Interviewer: How does a small helical binder grip a surface where greasy side chains lie among charges and exposed backbone? Our target is GTP pyrophosphokinase from Erysipelotrichales, possibly just one domain of it.

Target: MLELALEIAINAHKGQYDDCGMPYIFHPLHVACNVKTIKEKTVALLHDVIEDTEITLNDIKNYGFSNDIIEALDAITRSEDEDYSKYIETVSKNKIATKVKLADLDHNSDISRIKGPDKEDFKRLEKYKKAKEYLGSF

Starting minibinder: MSEELKRDYRRVMAIAQRLEDDARAVFGPSELLRDAVEIIRRFRRSYERDYERELAEALRAEARQ

Designer: It has to cover nonpolar patches without stranding polar groups away from water. Every structure and outcome here is a computed prediction, not a measurement. Substitutions are always in the binder, and each mutant is built from and compared with the incumbent, the best design so far.

Interviewer: Would R11T+F43N strengthen the grip?

Designer: R11 rests against target E3, and F43, in the second helix, against target L29, A32 and L45. No, predicted binding is far weaker, with no reliable pose. Putting a polar amide on that greasy patch is the likelier cause.

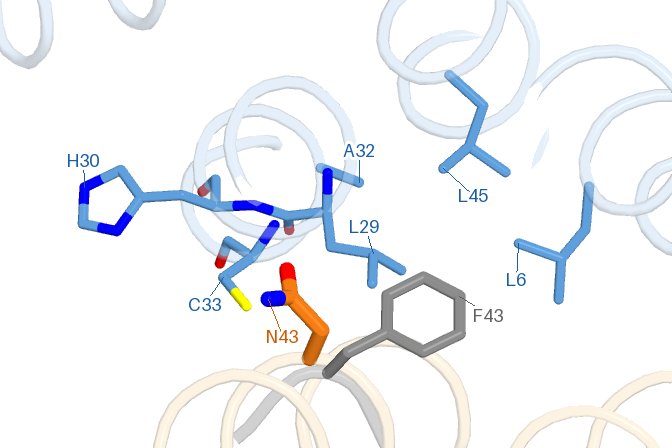
F43N overlaid on the incumbent's pose near target L29, A32 and L45, with the old side chain gray, the new orange and target residues blue. Here and below, any dashes link polar atoms that lie close in one sampled model; some don't hold up in repeat predictions, and the text doesn't count them.

Interviewer: What's the verdict on R53L+E54I?

Designer: Late in the second helix, R53 and E54 hydrogen-bond to the backbone of target K36 and I38, respectively. Strongly unfavorable: modelled binding falls and placement becomes uncertain. Hydrocarbon side chains cannot make such bonds, which may explain it.

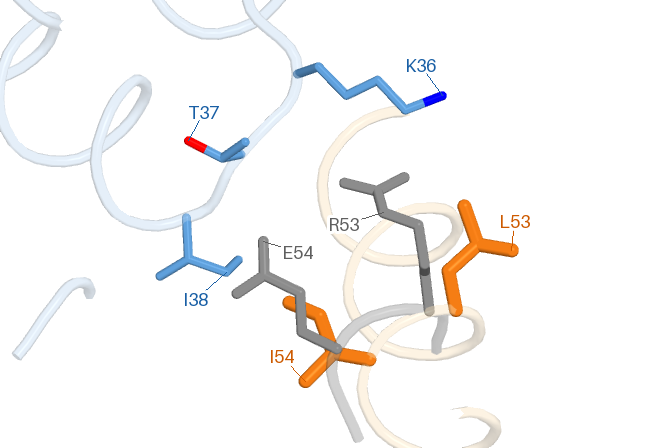
R53L+E54I beside target K36, T37 and I38.

Interviewer: Suppose I introduce I15L+R42Y. What happens?

Designer: I15, in the first helix, touches target E3, L6 and E7; R42 skims target H30, C33 and N34. Predicted binding decreases. L15 trades target E3 for I10, and Y42 meets target C33. Binder R18 loses its salt bridge to target E7 and binder S46 its packing against target C33, perhaps outweighing those gains.

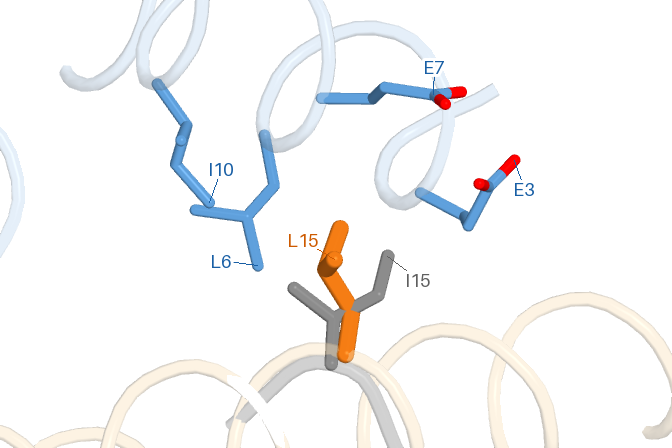
I15L among target E3, L6, E7 and I10.

Interviewer: My budget covers only improvements. Does D35Q+F43I qualify?

Designer: D35 grazes target M22, while F43 covers the patch around target L29. It doesn't; computed binding drops sharply, without a dependable pose. Isoleucine is hydrophobic too, so shape may matter, although D35Q could contribute.

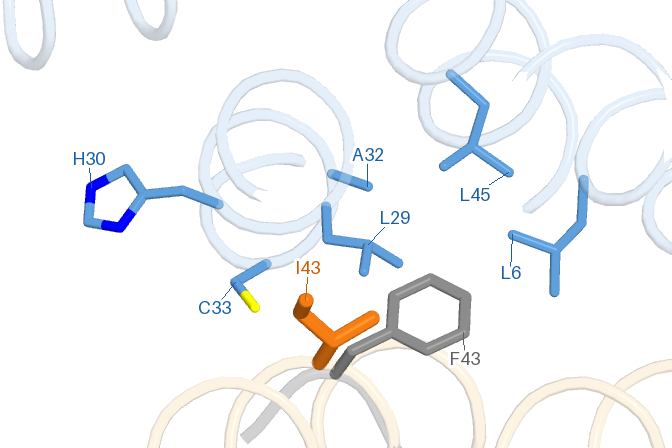
F43I overlaid on the incumbent's pose near target L29, A32 and L45.

Interviewer: Would R42I+S46G+Y47D+D50Q tighten the hold?

Designer: R42 is peripheral, but S46 hydrogen-bonds to target C33 and K41, Y47 contacts target L2, I38 and K41, and D50 forms a salt bridge with that lysine. No, the predicted hold is much weaker, and no convincing arrangement emerges. Stripping neighbouring contacts probably hurts, and glycine may loosen the helix.

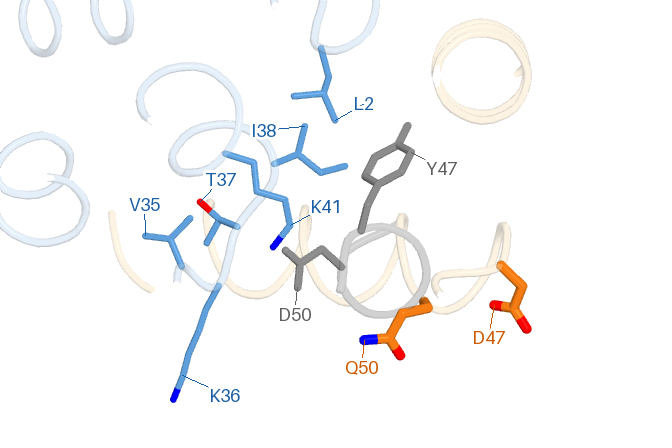
Y47D+D50Q overlaid on the incumbent's pose near target L2, I38 and K41.

Interviewer: How do you judge E4D+V12K+R18H+D50F?

Designer: E4 brushes target M1, V12 sits against target L2 and E3, and R18 and D50 pair with target E7 and K41. Very unfavorable: expected binding is far weaker. The binder docks differently, with K12 reaching target C20 and M22 and the other three making no lasting contact. Lysine may not fit valine's snug site.

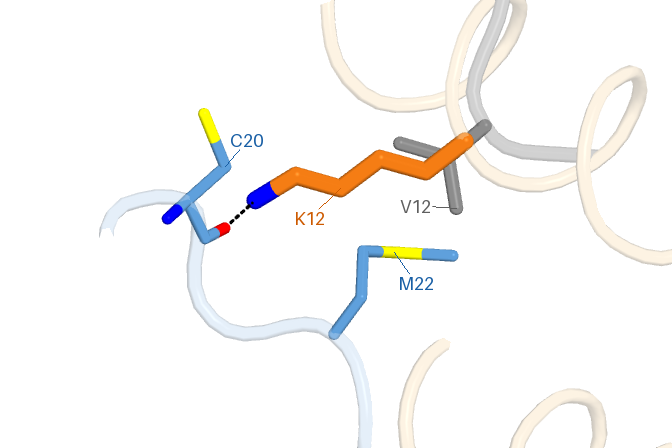
V12K near target C20 and M22, with the incumbent overlaid on the mutant's pose.

Interviewer: What happens with V26H+D50S?

Designer: V26 has no stable target partner; D50 lies against target K36 and T37 and pairs with K41. Predicted binding increases, making this the incumbent. S50 hydrogen-bonds to the backbone of target K36, binder R53 now leans on that lysine, and H26 stays unengaged. A small hydroxyl may suit this loop better than a charge, though neither substitution is tested alone.

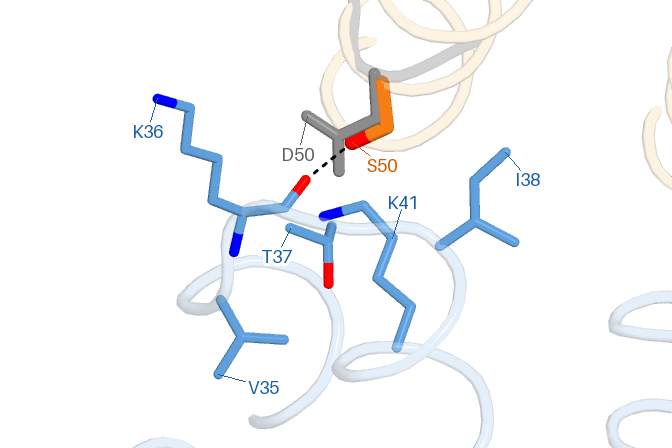
D50S beside target K36, T37 and K41.

Interviewer: Does L5H+L32Y qualify as an improvement?

Designer: L5 just reaches target I38, and L32 lies on target M22. It doesn't; modelled binding goes down steeply. H5 loses its contact, while Y32 keeps its partner and adds a hydrogen bond to target C20's backbone. The contacts don't explain so large a loss.

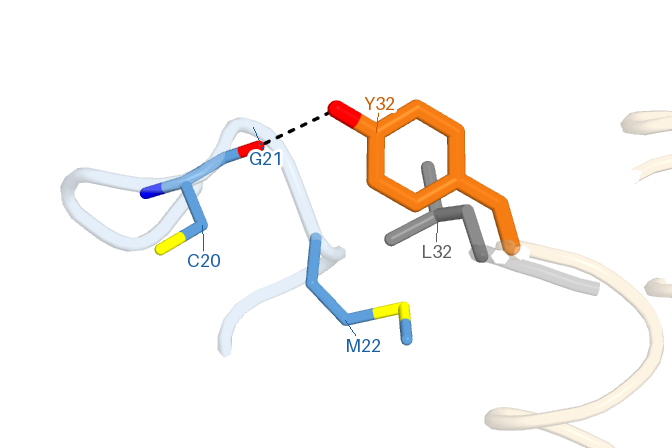
L32Y beside target C20, G21 and M22.

Interviewer: Would L32H+Y47A strengthen binding?

Designer: L32 covers target M22, and Y47 spans target L2 and I38. No, the predicted grip weakens. H32 touches target G21 and M22 and bonds to C20's backbone, but A47 only grazes target K41. Losing the tyrosine's broad surface is a plausible cost.

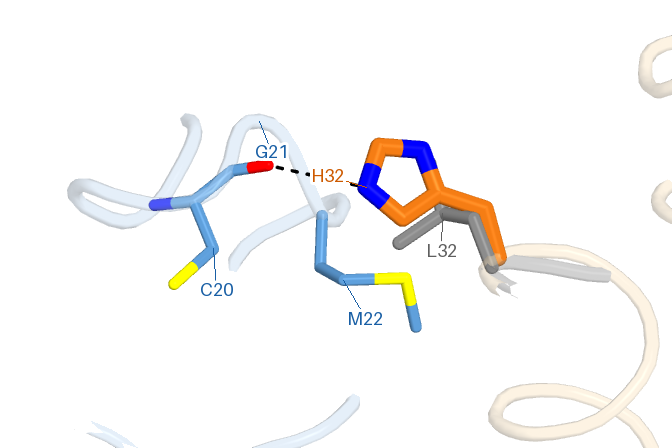
L32H beside target C20, G21 and M22.

Interviewer: What's the verdict on I15M+R18W+S46F+E54D?

Designer: I15 contacts target E3, L6 and E7, R18 now only brushes that E7, and S46 and E54 bond to target backbone at C33 and I38. Unfavorable: computed binding is much weaker, with no trustworthy pose. Phenylalanine lacks serine's hydroxyl and aspartate has less reach than glutamate, but blame cannot be apportioned.

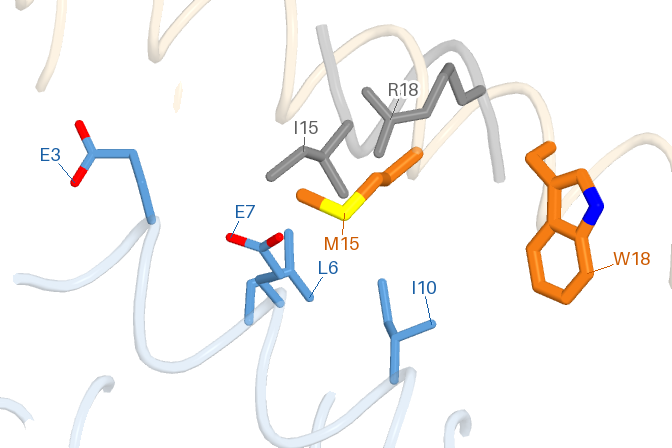
I15M+R18W near target E3, L6, E7 and I10.

Interviewer: And if I introduce D8N+Y47H?

Designer: D8 hydrogen-bonds to the backbone of target M1, L2 and E3; Y47 covers target L2 and I38. Predicted binding decreases. H47 keeps those partners and adds target K41, whereas N8 loses the bonds and merely touches target E3. A carboxylate probably suits the free backbone NH groups where that helix begins.

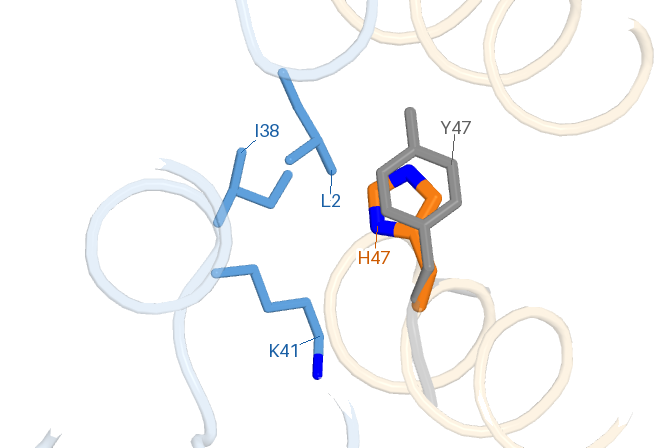
Y47H among target L2, I38 and K41.

Interviewer: Is R42Q+Y47A worth the budget?

Designer: R42 skims target H30, C33 and N34, and Y47 rests on target L2 and I38. It isn't; expected binding goes down. Both replacements make only glancing contacts. Both mutants containing Y47A lose ground, suggesting that the ring matters.

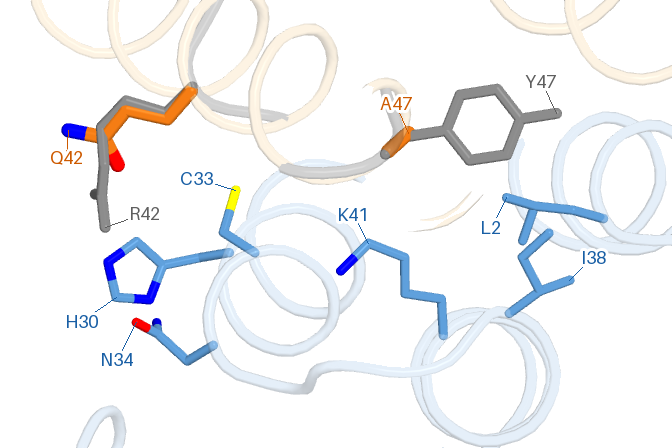
R42Q+Y47A near target L2, H30, C33 and K41.

Interviewer: Would L32Y+S46Y+S50G+E54P improve the grip?

Designer: L32 touches target M22, while S46, S50 and E54 bond to target backbone at C33, K36 and I38. No, the modelled grip is far weaker and the docking unresolved. Those bonds are probably forfeited, and glycine and proline both tend to destabilize helices.

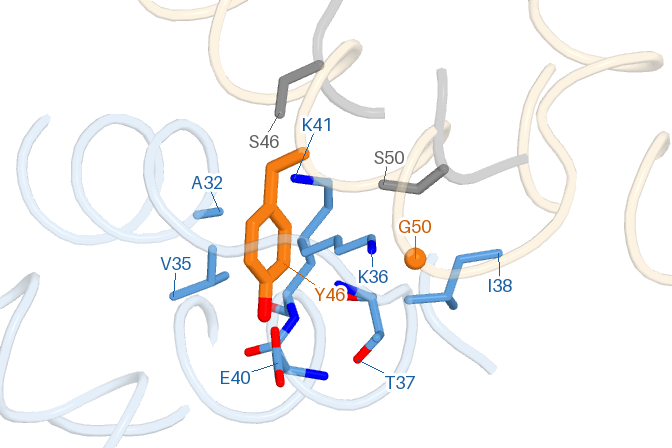
S46Y+S50G overlaid on the incumbent's pose near target K36, I38 and K41.

Interviewer: Your verdict on L32E+F43M+Y51F+E54R?

Designer: L32 meets target M22, F43 meets target L29 and A32, and Y51 grazes target I38, whose backbone binder E54 holds. Heavily unfavorable: predicted binding falls, with no credible placement. Every mutant replacing F43 fares badly, although each carries other substitutions.

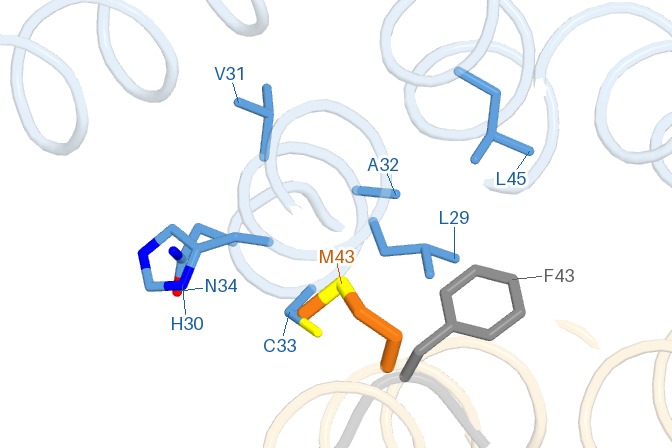
F43M overlaid on the incumbent's pose near target L29, A32 and L45.

Interviewer: What does I15R+A16L do to binding?

Designer: I15 lies against target E3, L6 and E7, while A16 makes no persistent contact. Computed binding increases, and this becomes the incumbent. R15 keeps target L6 and E7, forming a salt bridge with the latter, and L16 also reaches target L6. The pair seems to match a greasy spot with an acidic rim.

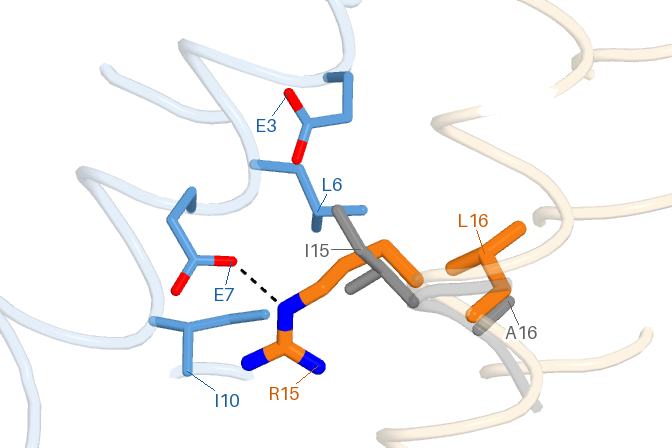
I15R+A16L beside target E3, L6, E7 and I10.

Interviewer: Does M1S+A23T+F27M+L59E earn a place in the budget?

Designer: Of these, only F27, in the binder's loop, steadily touches the target, at P23. It does; predicted binding goes up, and all four carry forward. M27 retains that contact, T23 gains one with target F26, and S1 and E59 stay uninvolved. Threonine's extra packing may help, but its share isn't isolated.

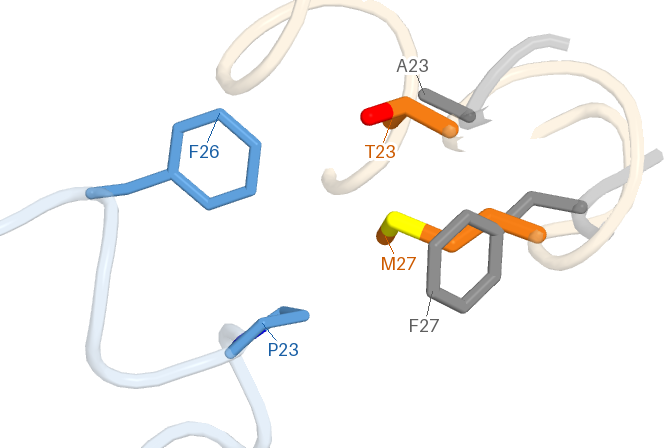
A23T+F27M beside target P23 and F26.

Interviewer: Would L19I+E54M strengthen the hold?

Designer: L19 touches target I10; E54 lies against target T37 and I38, bonding to the latter's backbone. No, the expected hold weakens. I19 adds target L6, but M54 keeps only packing against target I38. The missing hydrogen bond is a likely cost.

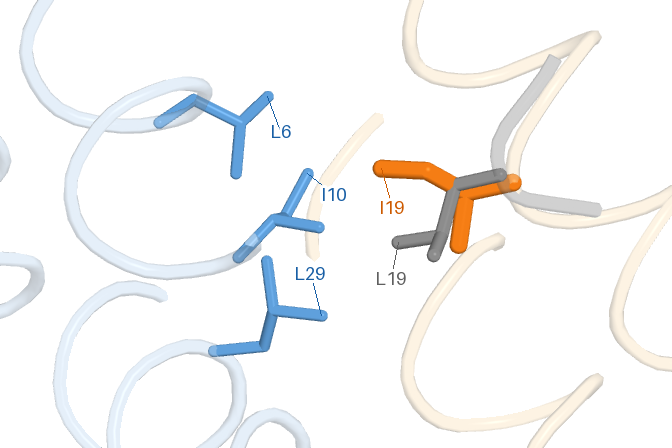
L19I among target L6, I10 and L29.

Interviewer: Which design is best overall?

Designer: The one carrying V26H+D50S, I15R+A16L and M1S+A23T+F27M+L59E. It is predicted to bind far better than the start, with a confidently modelled interface.

Its sequence: SSEELKRDYRRVMARLQRLEDDTRAHMGPSELLRDAVEIIRRFRRSYERSYERELAEAERAEARQ

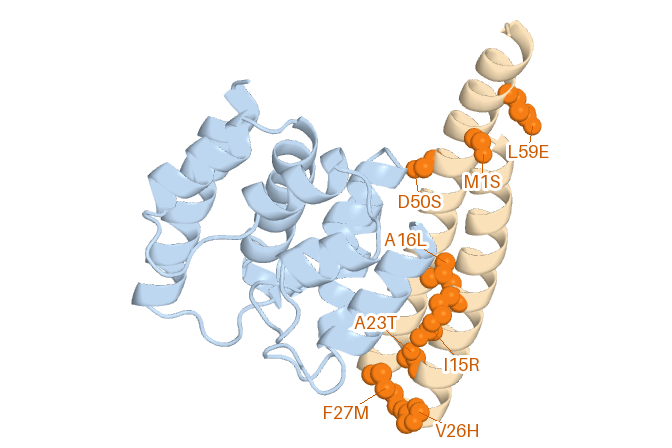
The final complex, with the target pale blue, the binder pale orange and side chains that differ from the start as orange spheres.

Interviewer: So what does this target want from a binder?

Designer: The predictions favor a hydrophobic centre: binder F43 on target L29 and A32, Y47 across target L2 and I38, and A36, I39 and I40 around target F26. Along the first helix, they favor leucine at 16 on target L6, arginine at 15 beside target E7, and possibly threonine at 23.

Around that centre, they favor side chains that hydrogen-bond to target backbone: aspartate at 8, serines at 46 and 50, arginine at 53 and glutamate at 54. They argue against replacing the aromatics at 43 and 47, making those polar anchors greasy, or putting glycine or proline in the second helix. Because substitutions always come in groups here, each preference remains an inference.